# A minibinder against an MnmC family methyltransferase

The target is an MnmC family methyltransferase from Sulfurimonas, possibly a single domain of that protein. Its site combines strand edges with neighbouring helices and loops. The 70-residue binder lays one strand between target strands, with a helix on either side of it in the sequence.

Target sequence: MGFNTLATIYYYKKNAINKKINIYSPELDADLVKSLKAFTYPDEFKSIKYIVDELSQNGNYIDKDLKIELFIGDARLYVKNLDVKFDIVYQDAFSPSVNPLLWTKEYFRDIKKIINKKGILTTYSTALKTRLALWENGFKVYINKGNNFRNSTLASISELKGYEEVDMLHKINCNPDVKSLRD

Starting binder: DLLDKLKFLFYPFLFNIKSFLLIQIDDDDDDDDDDDRQEFRLKIIEFVLAIREKFEKRFREFLKKLLKDQ

All structures here, and all verdicts on whether binding improves, weakens or holds, come from computation rather than measurement. Each candidate is compared with the template, the best design so far. Names such as Y90 denote target residues; binder residues are given by position.

## The helices and the loop before the strand

The first candidate has F to L at positions 15 and 55. The former only grazes F94, while the latter rests on F3, P42, E44 and F45. Predicted affinity is about level, and the template stays. Leucine 15 finds no steady partner. Leucine 55 keeps all but E44, so a smaller hydrophobic group apparently covers this patch adequately.

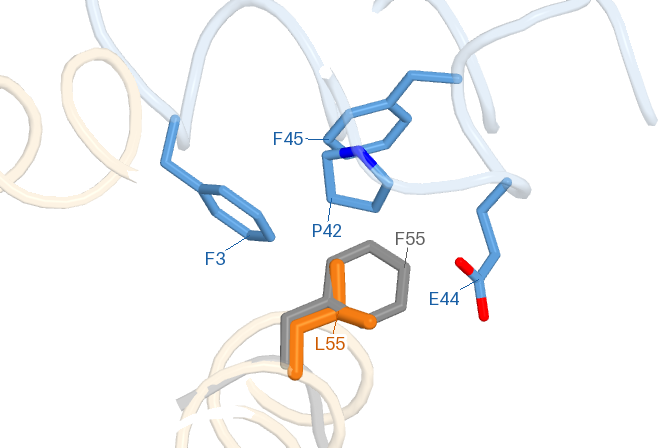
F to L at position 55 beside F3, P42, E44 and F45, with the old side chain gray, the new one orange and target residues blue. Throughout, dashed lines are the polar contacts of just the one model drawn; some don't hold up in repeat predictions, and the text doesn't count them.

Next come L to Y at position 14, I to N at 17 and S to G at 19. Only the serine has steady contacts, touching N4 and hydrogen-bonding to D92 backbone to backbone. Predicted affinity rises, and this becomes the template. Tyrosine 14 lies against M1, G2, F3, L6, F39 and Y41, with a hydrogen bond to Y41. Asparagine 17 touches F94, and glycine 19 keeps the D92 bond. The backbone at 17 now bonds to F3, and at 18 to F3 and N4. Better anchoring of the target's N-terminus probably explains the gain, though no single substitution can be credited.

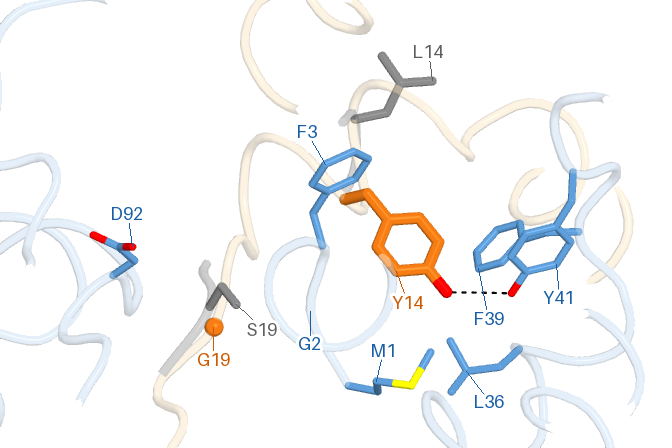
L to Y at position 14 and S to G at 19 near M1, G2, F3, Y41 and D92, with the old binder overlaid on the new pose.

Another candidate combines Y to E at position 11, I to K at 51 and F to L at 55. The tyrosine brushes P42, the isoleucine touches F3, and the phenylalanine covers its patch around P42. Predicted affinity falls. Glutamate 11 hardly engages, and leucine 55 again loses E44. Lysine 51 meets A7 and Y10 and forms a salt bridge with E44, while position 54 loses its own bridge to that residue. The contacts identify no clear culprit.

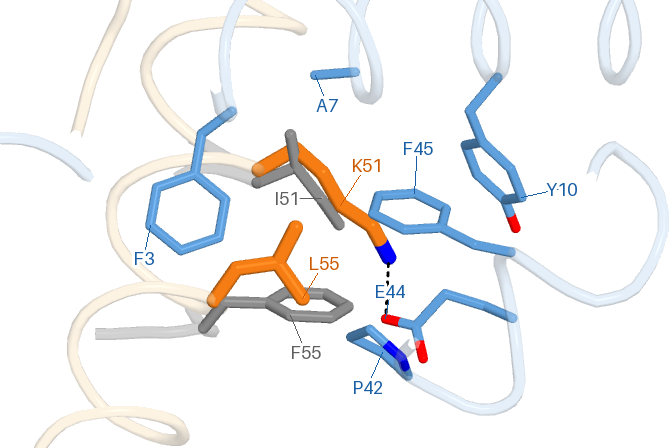
F to L at position 55 and I to K at 51, with F3, A7, Y10, P42, E44 and F45.

K to G at position 18 is paired with R to W at 58. The lysine's backbone bonds to F3 and N4, and the arginine pairs with E44. The result is a fall in predicted affinity. Glycine 18 makes only glancing contacts, and tryptophan 58 trades the salt bridge for contact with T40, Y41 and P42. A more flexible loop or the lost charge pair could be responsible.

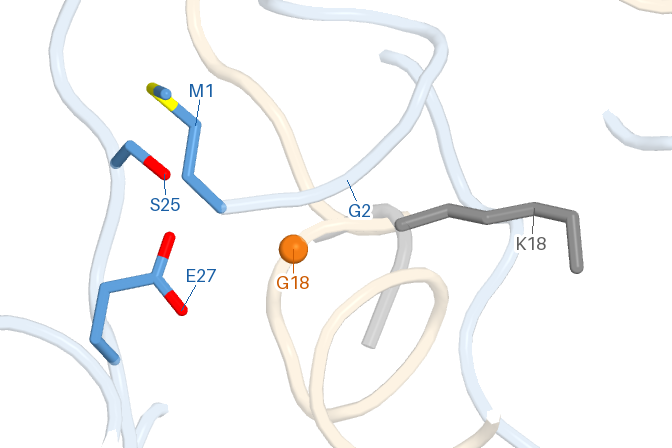
K to G at position 18 near M1, G2, S25 and E27, with the old binder superimposed on the new pose.

F to L at position 15 and I to K at 51 now appear together; both old residues touch F3. Predicted affinity rises, and both substitutions enter the template. Leucine 15 keeps F3. Lysine 51 lies along F3, Y10 and F45 and bridges to E44, plausibly suiting an aromatic patch with an acidic rim. Its presence in an earlier, less favored candidate suggests that any benefit depends on the accompanying residues.

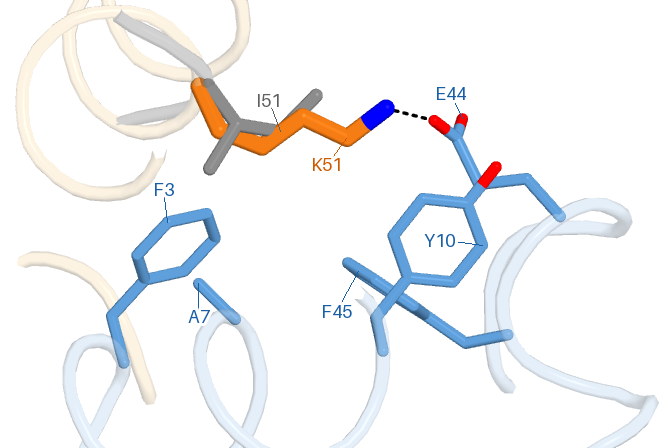
I to K at position 51 among F3, A7, Y10, E44 and F45.

## The strand and the second helix

The next candidate carries F to L at position 20, D to I at 26 and R to W at 58. The phenylalanine sits among P26, V79, V89, Q91, Y107 and I111, the aspartate pairs its backbone with K20, and the arginine bridges to E44. Here predicted affinity falls. Isoleucine 26 preserves the pairing, but leucine 20 reaches only P26, and tryptophan 58 again gives up the bridge. An underfilled pocket is a likely contributor.

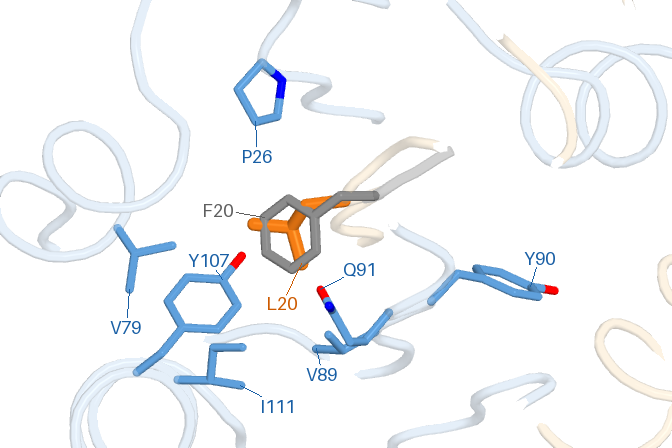
F to L at position 20, with P26, V79, V89, Y90, Q91, Y107 and I111.

F to L at position 20, in that same pocket, is also tried with R to A at 52. This arginine touches F3, hydrogen-bonds to N4 and forms a salt bridge with D92. The pair lowers predicted affinity. Leucine retains only P26 and I111, and alanine touches M1 and F3 with neither polar bond. Either loss could matter.

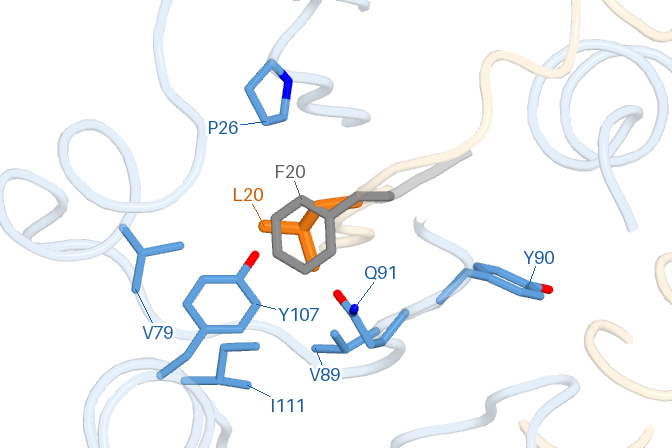
F to L at position 20 in the pocket around P26, V79, Y107 and I111.

D to E at position 28, which has no steady target contact, accompanies R to A at 52, the partner of N4 and D92. Predicted affinity drops. Glutamate 28 remains unengaged and alanine keeps only F3, making the missing polar bonds the likelier cause.

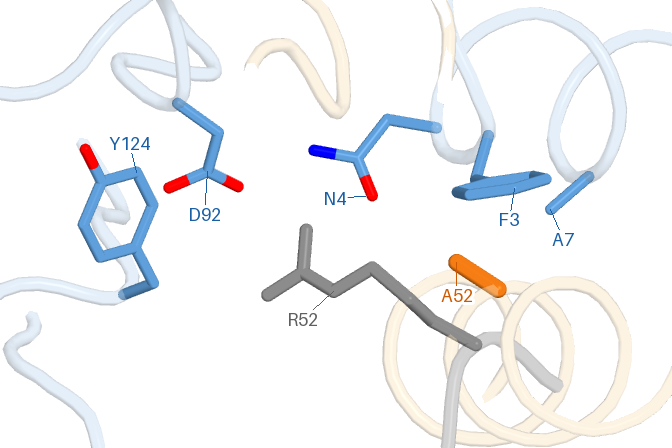
R to A at position 52 beside F3, N4, A7, D92 and Y124.

Another pairing is F to L at the pocket position 20 with F to Y at 40, where the ring lies against Y12, I17 and K19. A fall in predicted affinity follows. Leucine holds only P26, and tyrosine loses Y12. Reduced hydrophobic burial at either place could explain it.

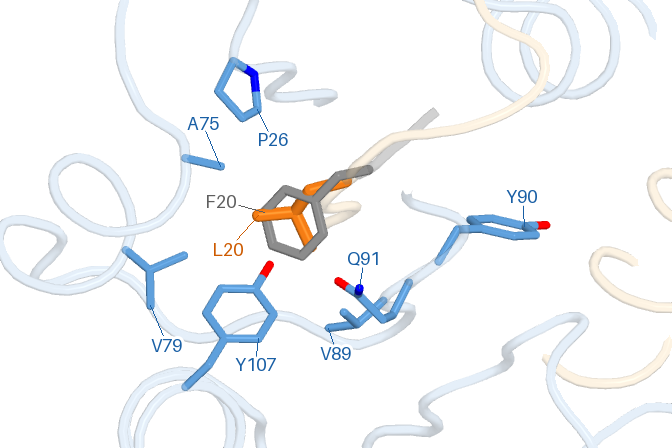
F to L at position 20, shown with P26, A75, V79, V89 and Y107.

I to V at position 44, which touches Y11 and I88, joins R to A at 52, which bonds to N4 and D92. Predicted affinity is lower than the template's. Valine keeps both neighbours while alanine loses both bonds, again pointing toward position 52.

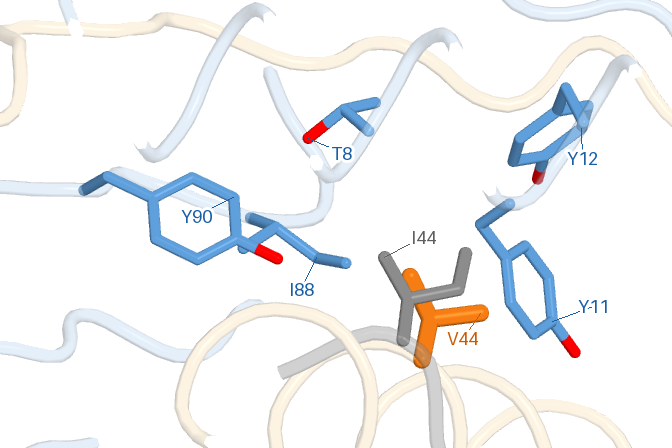
I to V at position 44 near T8, Y11, Y12, I88 and Y90.

K to Q at position 7 comes with L to V at 21. The lysine touches T40; the leucine contacts N4, T5, I23, S25 and Y90 and pairs its backbone with Y90. Predicted affinity holds roughly steady, so the template is retained. Glutamine keeps T40, and valine keeps only Y90, including the backbone bond. Strand pairing may matter more here than side-chain reach, and valine generally suits strands.

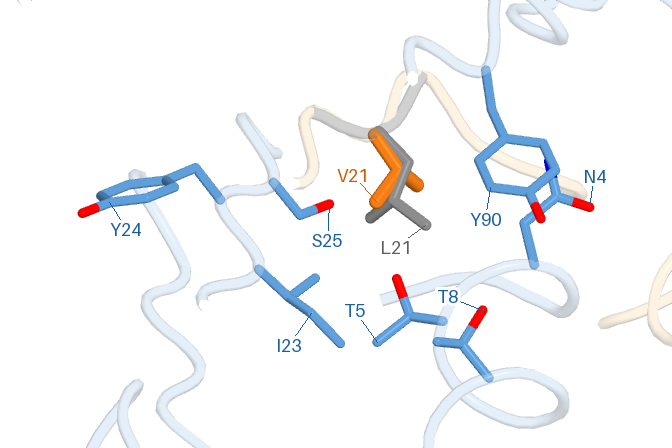
L to V at position 21, with N4, T5, I23, S25 and Y90.

## The loops and the flanks of the strand

The following candidate has D to I at position 26, D to E at 28 and F to R at 62. Only position 26 has a steady partner, K20. Predicted affinity falls. The K20 pairing survives and the other two positions stay unengaged, so local contacts do not explain the result. Position 10 loses L6, Y41 and P42, but that happens in many candidates with unrelated substitutions.

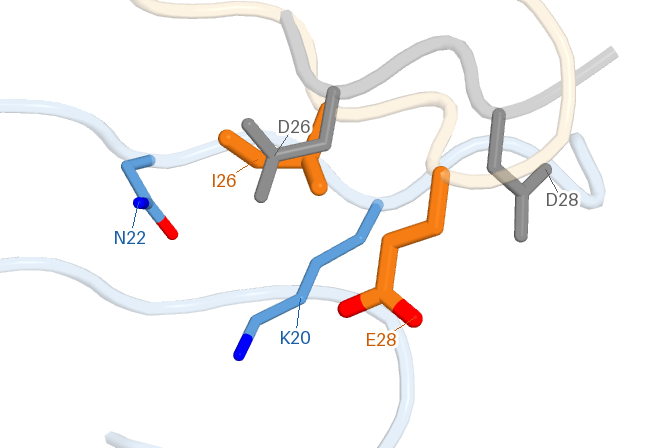
D to I at position 26 and D to E at 28, with K20 and N22.

G to K at position 19 is combined with F to K at 40. The glycine's backbone bonds to N4 and D92, and the phenylalanine rests on Y12, I17 and K19. Together they reduce predicted affinity. Lysine 19 gains G2 and a salt bridge to E27 but loses the N4 bond. Lysine 40 gives up the ring's contacts and sits near K19, where like charges probably repel.

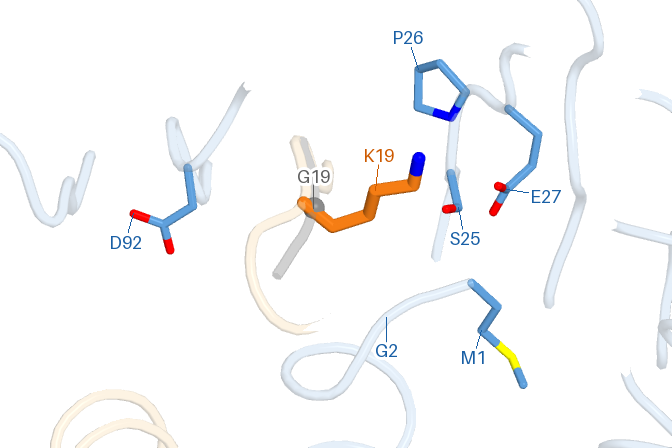
G to K at position 19 near G2, S25, E27 and D92.

F to I at position 40, I to F at 45 and R to Q at 52 all alter the second helix. The originals respectively contact Y12, I17 and K19; I88, I120 and T122; and F3, N4 and D92. Predicted affinity falls sharply. Isoleucine 40 keeps only K19. Phenylalanine 45 leaves I88 and I120, lying instead on T122, N144, L154 and Y163. Glutamine 52 retains F3 and N4 but loses the D92 bridge. Several weakened anchors probably add up.

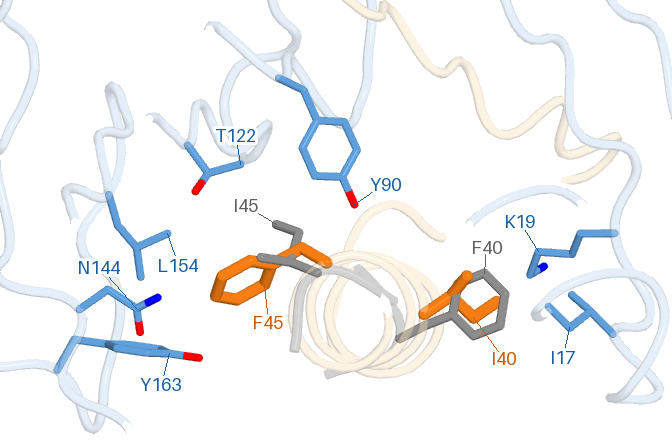
I to F at position 45 and F to I at 40, with I17, K19, T122, N144, L154 and Y163.

Q to E at position 24 is tested with R to A at 52. The glutamine bonds to N22 and touches F86, and the arginine links N4 and D92. Once more, predicted affinity falls. Glutamate keeps its contacts and adds V84, whereas alanine retains only F3. Position 52 is the common suspect, although it is never changed alone.

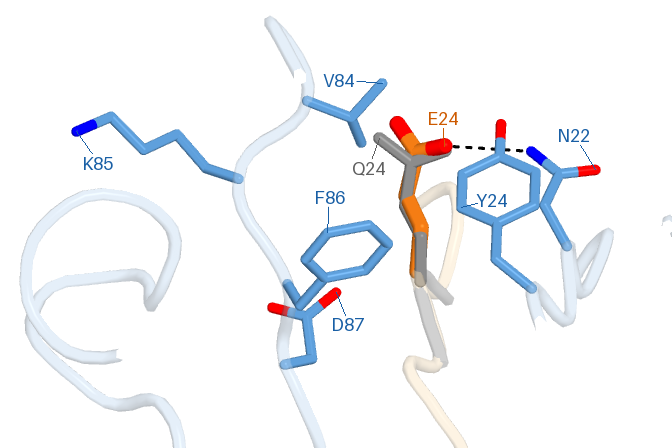
Q to E at position 24 among N22, Y24, V84, F86 and D87.

## The whole interface

The best design carries L to Y at position 14, F to L at 15, I to N at 17, S to G at 19 and I to K at 51. Its predicted affinity exceeds that of the starting binder, and its interface is modelled with confidence.

Final binder: DLLDKLKFLFYPFYLNNKGFLLIQIDDDDDDDDDDDRQEFRLKIIEFVLAKREKFEKRFREFLKKLLKDQ

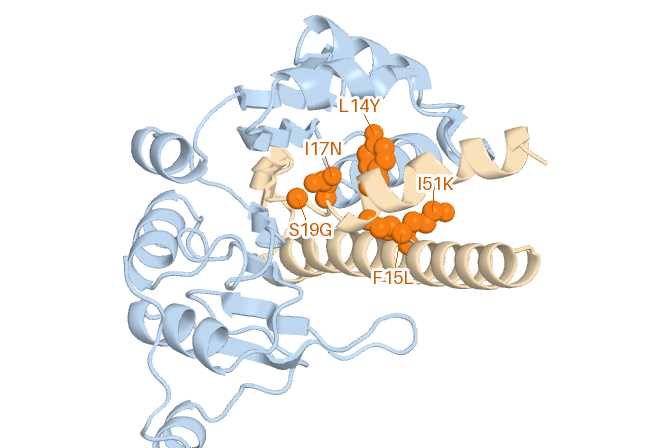
The final complex, with the target pale blue, the binder pale orange and side chains that differ from the start as orange spheres.

The predictions favor a strand at positions 20 to 26 that pairs with the target on both edges. They favor phenylalanine in the hydrophobic pocket at 20, while 21 appears to tolerate valine. Ahead of the strand, tyrosine 14 and a loop with asparagine 17, lysine 18 and glycine 19 hold the target's N-terminus.

On the second helix, the favored pattern is phenylalanine at 40, isoleucine at 45, and positive side chains facing target acids: arginine 52 toward D92, and lysine 51 and arginine 58 toward E44. Position 55 covers a largely hydrophobic patch.

The predictions argue against shrinking position 20, removing the charge at 52 or 58, disturbing the loop's backbone bonds, and replacing the phenylalanine at 40, particularly with a positive charge beside K19. Each of these preferences is inferred from substitutions made in combination.